Side-chain replacements in a minibinder against an actinomycete single-stranded DNA-binding protein

A phenylalanine on a beta strand is the most distinctive residue of this site on a single-stranded DNA-binding protein from Actinomycetes. Small polar residues, charged residues and a second phenylalanine lie around it. All structures and binding outcomes described here came from computation, and none was measured.

Target sequence: MTITTKPSVSGFIATTPRRSETREGRTKFYARFAQSHAQRNDDGTFTQLDSSFSNIVAYGEAAEWALANLQKGDAFIAQGNERSYTQQRDGQAVEGEEFIANKISHDPARHPYVVDRTPRASRGQERQVSSPLDDPFNAPRPQTQAAPALGR

Starting binder, 64 residues: SDEDDREQREAIYILAEIFRPDDGMSKSTMRQLIRMLKKYYEAKGLLSPELADRFAYYEARLDQ

Predicted starting complex, target first:
Amino acid sequence: MTITTKPSVSGFIATTPRRSETREGRTKFYARFAQSHAQRNDDGTFTQLDSSFSNIVAYGEAAEWALANLQKGDAFIAQGNERSYTQQRDGQAVEGEEFIANKISHDPARHPYVVDRTPRASRGQERQVSSPLDDPFNAPRPQTQAAPALGR
Amino acid sequence: SDEDDREQREAIYILAEIFRPDDGMSKSTMRQLIRMLKKYYEAKGLLSPELADRFAYYEARLDQ
């Protein structure tokens, strides 16, 4: 039996998370994130590599959790895949990369928590509130999905 | 170059987002992210005098 592995990233949320919806009505989470990189040397010391800033995206239930739980400055771990994209901005093609998270959580080394092990009663959650902030990497206005017939 | 100008505008945007005070981010975390961002643009050779002045402005506000 072979262990299956998947790509992961960890880092810090660098911008206020933004909510949007796909054309199909799925919730989308978007933020910029920062990473510090280090390389372990043969003698056990570390060489500090350059920091990086990139895009992180999630959809569906992962996006709902991220929007409800992640804030600027939070340390996080995500499993997913990187995707390259091109979009038009001011009449120019702009290339970019994003990490599409299938799973995302806080980094417990930076955000200790206690697991709630009690039986859970169902609990209402209010739908909130869109952010008014624009996404500097997207078209000026994201499309709001409104095709309700598909959900039946 | 045009790409350099766009990257510097992106740095200014991210810096303003980090410093925005409405999210409850601690000053310690803000300092960490601002230093990481500054090092990132230094390593790319893109820390212009204007951008360096903006970093200094935000760093000074975090000191009090």

Each step made replacements in the parent, the best binder so far, and was compared with it. The starting design had no reliably modelled position on the target.

Replacing methionine 25 with isoleucine, in a binder loop, left predicted binding essentially unchanged. Neither version could be placed on the target with confidence, so there were no contacts to compare. The parent was kept.

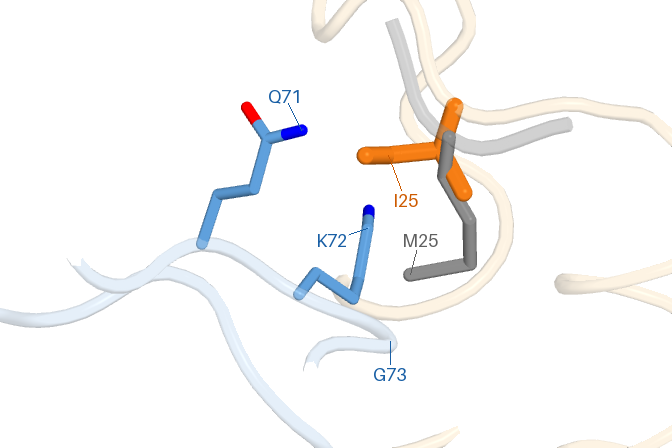
Methionine 25 to isoleucine near target Gln71, Lys72 and Gly73, with the old side chain gray, the new one orange and target residues blue. These views use one predicted model apiece and draw its polar contacts as dashes; the description keeps to bonds found in a majority of the models.

Changing tyrosine 40 to alanine, in the binder's second helix, was predicted to improve binding. A credible complex now emerged, in which Ala40 grazed target Ser51 and Phe53. Removing the bulky ring may have let the helix settle against this strand. The variant became the parent.

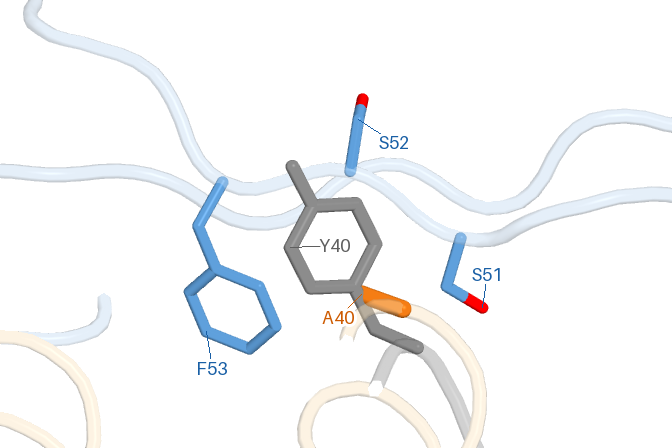
Tyrosine 40 to alanine beside target Ser51, Ser52 and Phe53.

Predicted binding was greatly reduced by tyrosine 13 to leucine together with leucine 37 to glutamine. In the parent, Tyr13 of the first helix lay against target Arg32, and Leu37 of the second against target Phe53. The variant had no dependable placement and was discarded. Losing an aromatic partner for the arginine or a nonpolar partner for the phenylalanine could each have been responsible.

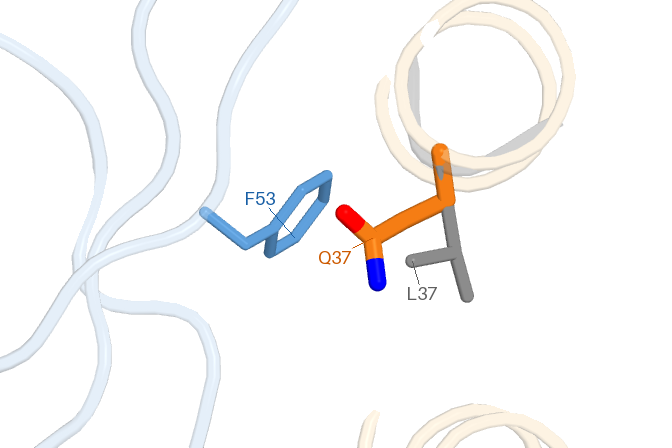
Leucine 37 to glutamine beside target Phe53, with the variant laid onto the parent's pose.

Methionine 36 to tyrosine with lysine 39 to threonine, both in the second helix, was expected to hurt. Met36 had spread across target Ala34, Gln35, Ser36, Ser51 and Phe53, while Lys39 brushed target Gln48 and Ser51. The modelled complex became uncertain, and the parent stayed. A rigid ring may fit this surface less well than flexible methionine, although the shortening at position 39 could also have mattered.

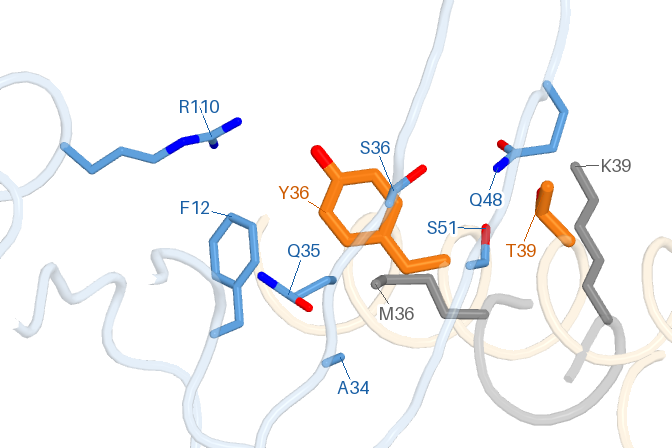
Methionine 36 to tyrosine and lysine 39 to threonine, with target Phe12, Ala34, Ser36, Gln48 and Ser51.

Two replacements in the first helix, glutamate 7 to glutamine and isoleucine 14 to leucine, improved predicted binding. Position 7 had no consistent target contact in either form. Leu14 rested on target Arg32 and Phe53 as isoleucine had, and binder Met25 gained contact with target Gly73. Leucine's different branching may have seated the binder better, but its effect was not isolated. Both were carried forward.

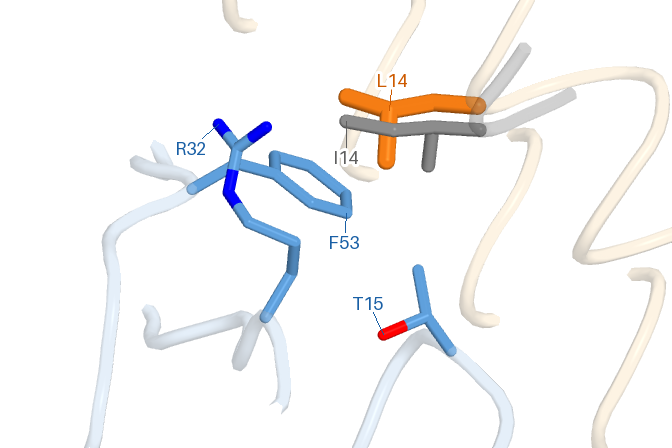
Isoleucine 14 to leucine with target Thr15, Arg32 and Phe53.

With aspartate 2 changed to glutamate, predicted binding stayed about the same. The longer side chain, at the start of the first helix, just reached target Asp90 and Gln92, where aspartate had made no lasting contact. This glancing approach apparently added little, and Asp2 was retained.

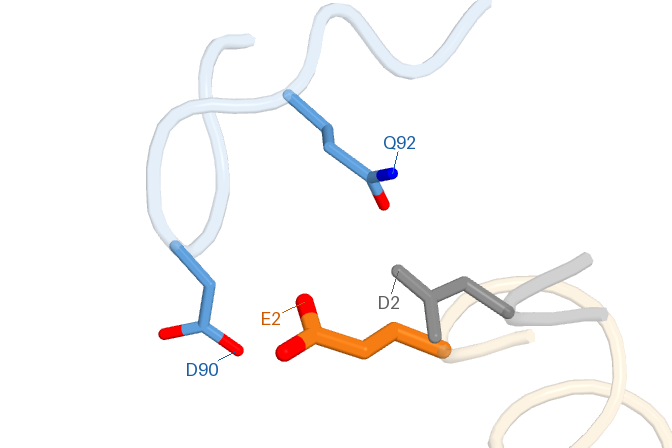
Aspartate 2 to glutamate near target Asp90 and Gln92.

Glutamine 32 to methionine, in the second helix, was expected to help. Both side chains lay against target Phe12. The gain therefore probably reflected chemistry, since a nonpolar thioether suits an aromatic ring and costs less to remove from water than an amide. Met32 joined the parent.

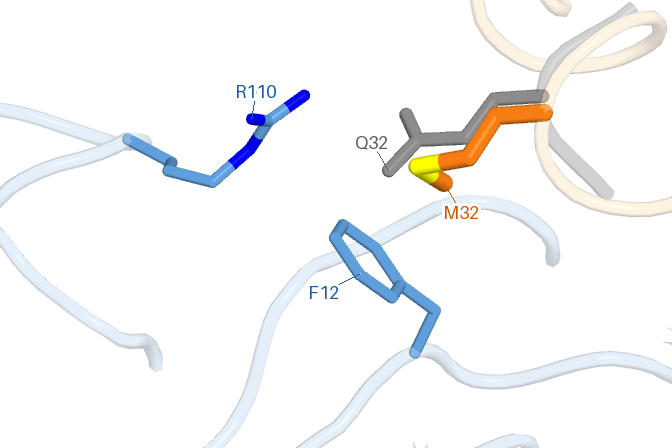
Glutamine 32 to methionine with target Phe12 and Arg110.

Combining arginine 20 to glutamate with leucine 33 to methionine was predicted to impair binding. In the binder loop, Arg20 had formed a hydrogen bond to target Thr16 while sitting near the like charge of target Lys72. Glutamate lost that bond and only grazed the lysine, despite its opposite charge. In the second helix, Leu33 had lightly touched target Phe12, Ile13, Ala34, Phe53 and Gly73, whereas methionine leaned on target Ala14. Either change could have caused the loss, and neither was kept.

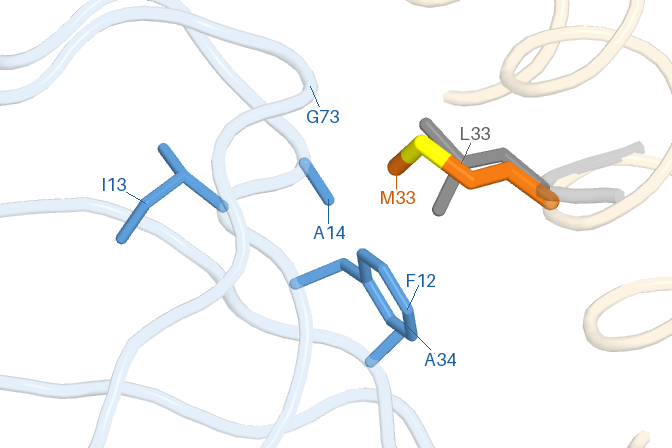
Leucine 33 to methionine among target Phe12, Ile13, Ala14, Ala34 and Gly73.

Aspartate 5 to arginine, paired with the return of leucine 14 to isoleucine, reduced predicted binding. Position 5, in the first helix, made no persistent target contact, and position 14 still met target Arg32 and Phe53. The contacts did not explain the decline, though it agreed with a possible preference for leucine. The parent stood.

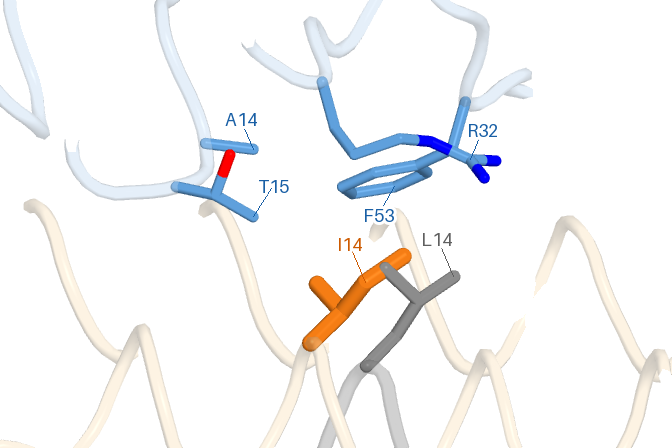
Leucine 14 to isoleucine with target Ala14, Thr15, Arg32 and Phe53.

Methionine 36 to valine with leucine 37 to isoleucine was predicted to impair binding severely. Both original residues had contacted target Phe53, with Met36 also covering the surface around target Ala34 and Ser36. The variant could not be placed reliably and was dropped. Valine has less reach than methionine, and both new residues branch next to the backbone, which helices tolerate less well, so nonpolar character alone was apparently insufficient.

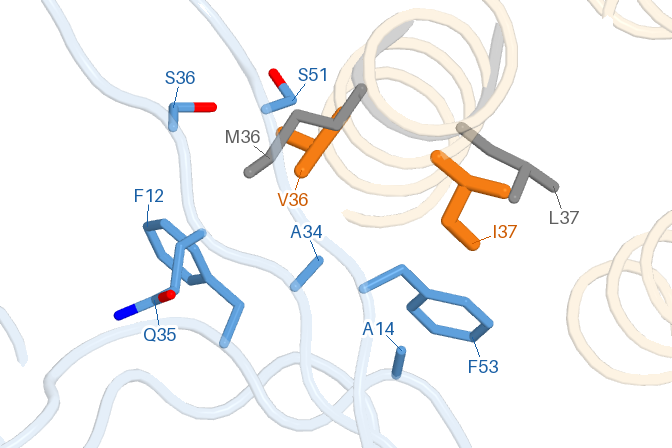
Methionine 36 to valine and leucine 37 to isoleucine, with target Ala34, Gln35, Ser36, Ser51 and Phe53.

Reverting alanine 40 to tyrosine was expected to hurt. Alanine had only skimmed target Ser51, while tyrosine pressed against target Ser51, Ser52 and Phe53. However, binder Leu14 lost contact with target Phe53, and binder Met36 with target Ser51. The ring seemed to gain its own contacts by displacing more useful ones. Ala40 remained.

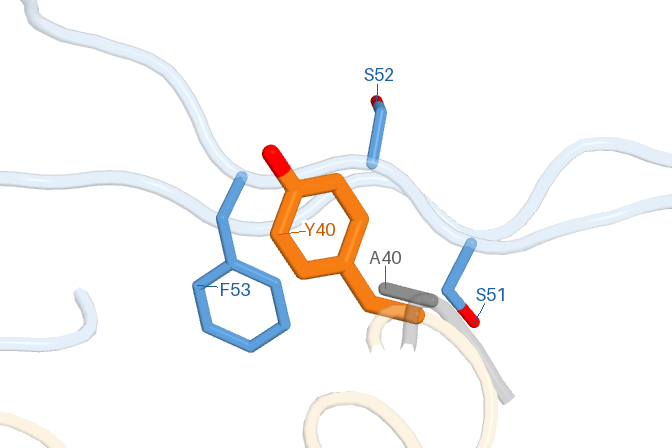
Alanine 40 to tyrosine beside target Ser51, Ser52 and Phe53.

Predicted binding improved when alanine 16 to arginine was combined with methionine 25 to isoleucine. Position 16, in the first helix, had no regular target contact before or after, and Ile25 lay against target Lys72 as methionine had. These contacts offered no explanation. Isoleucine alone had made no difference earlier, but in a binder with no settled placement, so credit could not be assigned. Both replacements entered the parent.

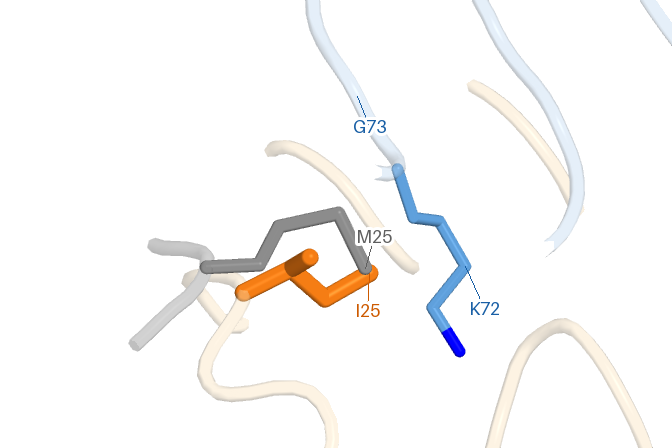
Methionine 25 to isoleucine beside target Lys72 and Gly73.

Glutamate 17 to asparagine, in the first helix, reduced predicted binding. Asparagine preserved the contact with target Thr15 and the backbone hydrogen bond to target Lys72, but lost glutamate's salt bridge with target Arg18. The shorter, neutral side chain probably fared worse for that reason, and Glu17 was kept.

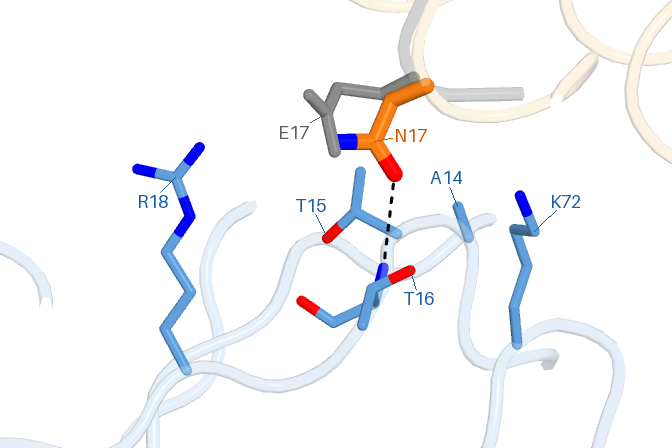
Glutamate 17 to asparagine with target Thr15, Thr16, Arg18 and Lys72.

A large drop in predicted binding followed leucine 14 to valine with leucine 33 to asparagine. Leu14 had rested on target Arg32 and Phe53, and Leu33 on target Ala14. No trustworthy complex remained, and the variant was set aside. Shortening one nonpolar side chain and making the other polar plausibly disrupted the packing, though their effects could not be separated.

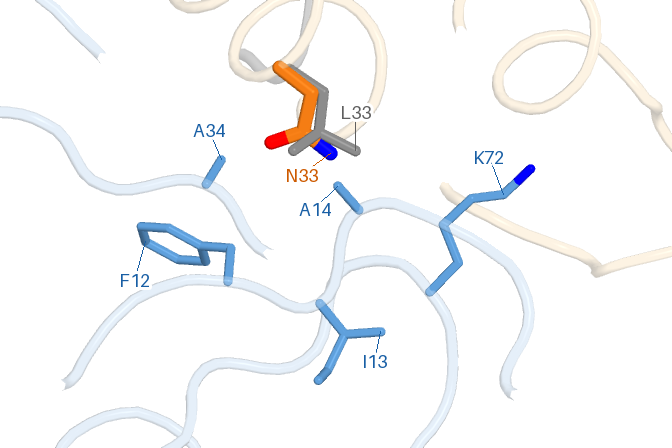
Leucine 33 to asparagine near target Phe12, Ile13, Ala14 and Ala34, with the variant laid onto the parent's pose.

Aspartate 2 to proline with methionine 30 to glutamine was expected to help. Pro2 lightly touched target Gln92, position 30 in the second helix still had no stable target contact, and binder Ile25 gained contact with target Gly73. Glutamate at position 2 had also grazed Gln92 without benefit, so that touch was an unlikely cause. The effect may have been indirect, as proline is well tolerated at the start of a helix and glutamine suits a surface facing water. This variant became the parent.

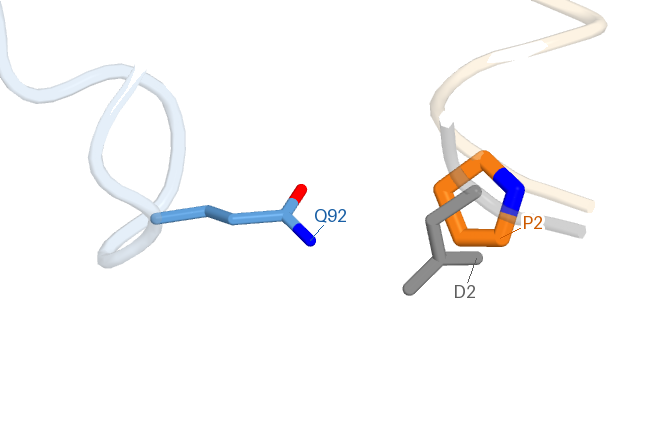
Aspartate 2 to proline near target Gln92.

Arginine 6 to histidine with aspartate 22 to phenylalanine was predicted to impair binding. In the first helix, His6 exchanged a like-charge approach to target Arg89 for a hydrogen bond and packing. In the loop, however, Phe22 only brushed target Lys72, giving up aspartate's salt bridge with it and hydrogen bond to target Thr16. Binder Ile25 also lost contact with target Gly73. The loop's losses may have outweighed any local gain, and the parent was retained.

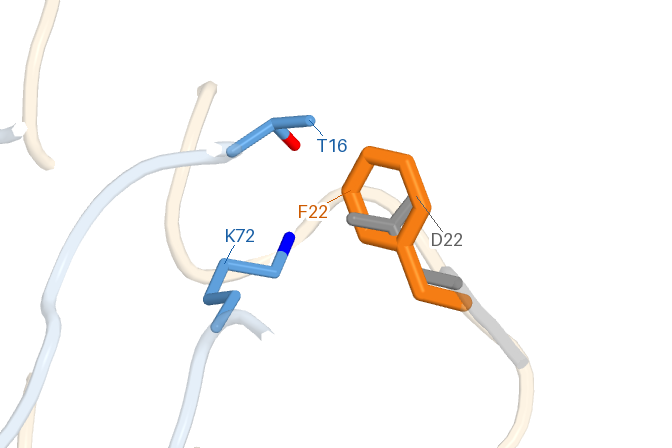
Aspartate 22 to phenylalanine with target Thr16 and Lys72, with the old binder laid onto the new pose.

The best design was the parent carrying Pro2, Gln7, Leu14, Arg16, Ile25, Gln30, Met32 and Ala40. Its interface was modelled with confidence, and its predicted binding was greatly improved over the start.

Final binder: SPEDDRQQREAIYLLREIFRPDDGISKSTQRMLIRMLKKAYEAKGLLSPELADRFAYYEARLDQ

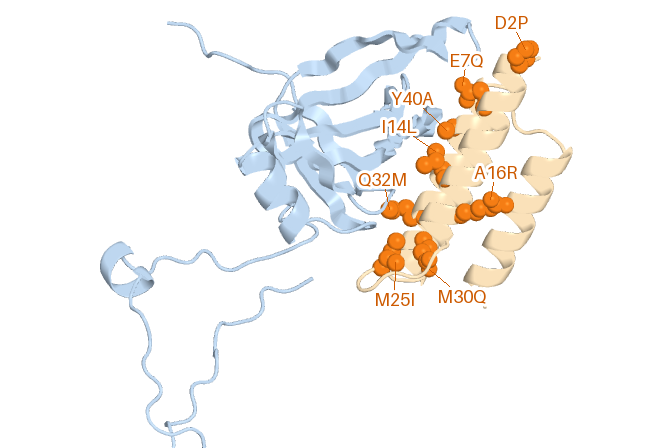
The whole final complex, with the target pale blue, the binder pale orange and side chains that differ from the start as orange spheres.

The predictions favored a nonpolar cluster around target Phe53, formed by binder Leu14, Ile18, Met36 and Leu37, with methionine at position 32 against target Phe12. Position 40 did better small, apparently leaving room for that cluster. Variants that put shorter, polar, aromatic or differently branched residues in place of Leu14, Leu33, Met36 or Leu37 fared worse, although each contained two replacements.

Around this core, the favored design set acidic side chains against the target's basic ones, with Glu10 at target Arg32 and Asp22 at target Lys72. Glutamate was also preferred at position 17, probably for a salt bridge to target Arg18 seen in an earlier parent. Binder Glu17 and Arg20 made backbone hydrogen bonds to target Lys72, and binder Ile25 and Thr29 covered target Gly73. The predictions argued against bulk at position 40, against removing the charges at positions 17 and 22, and against gaining a new contact at the expense of established ones.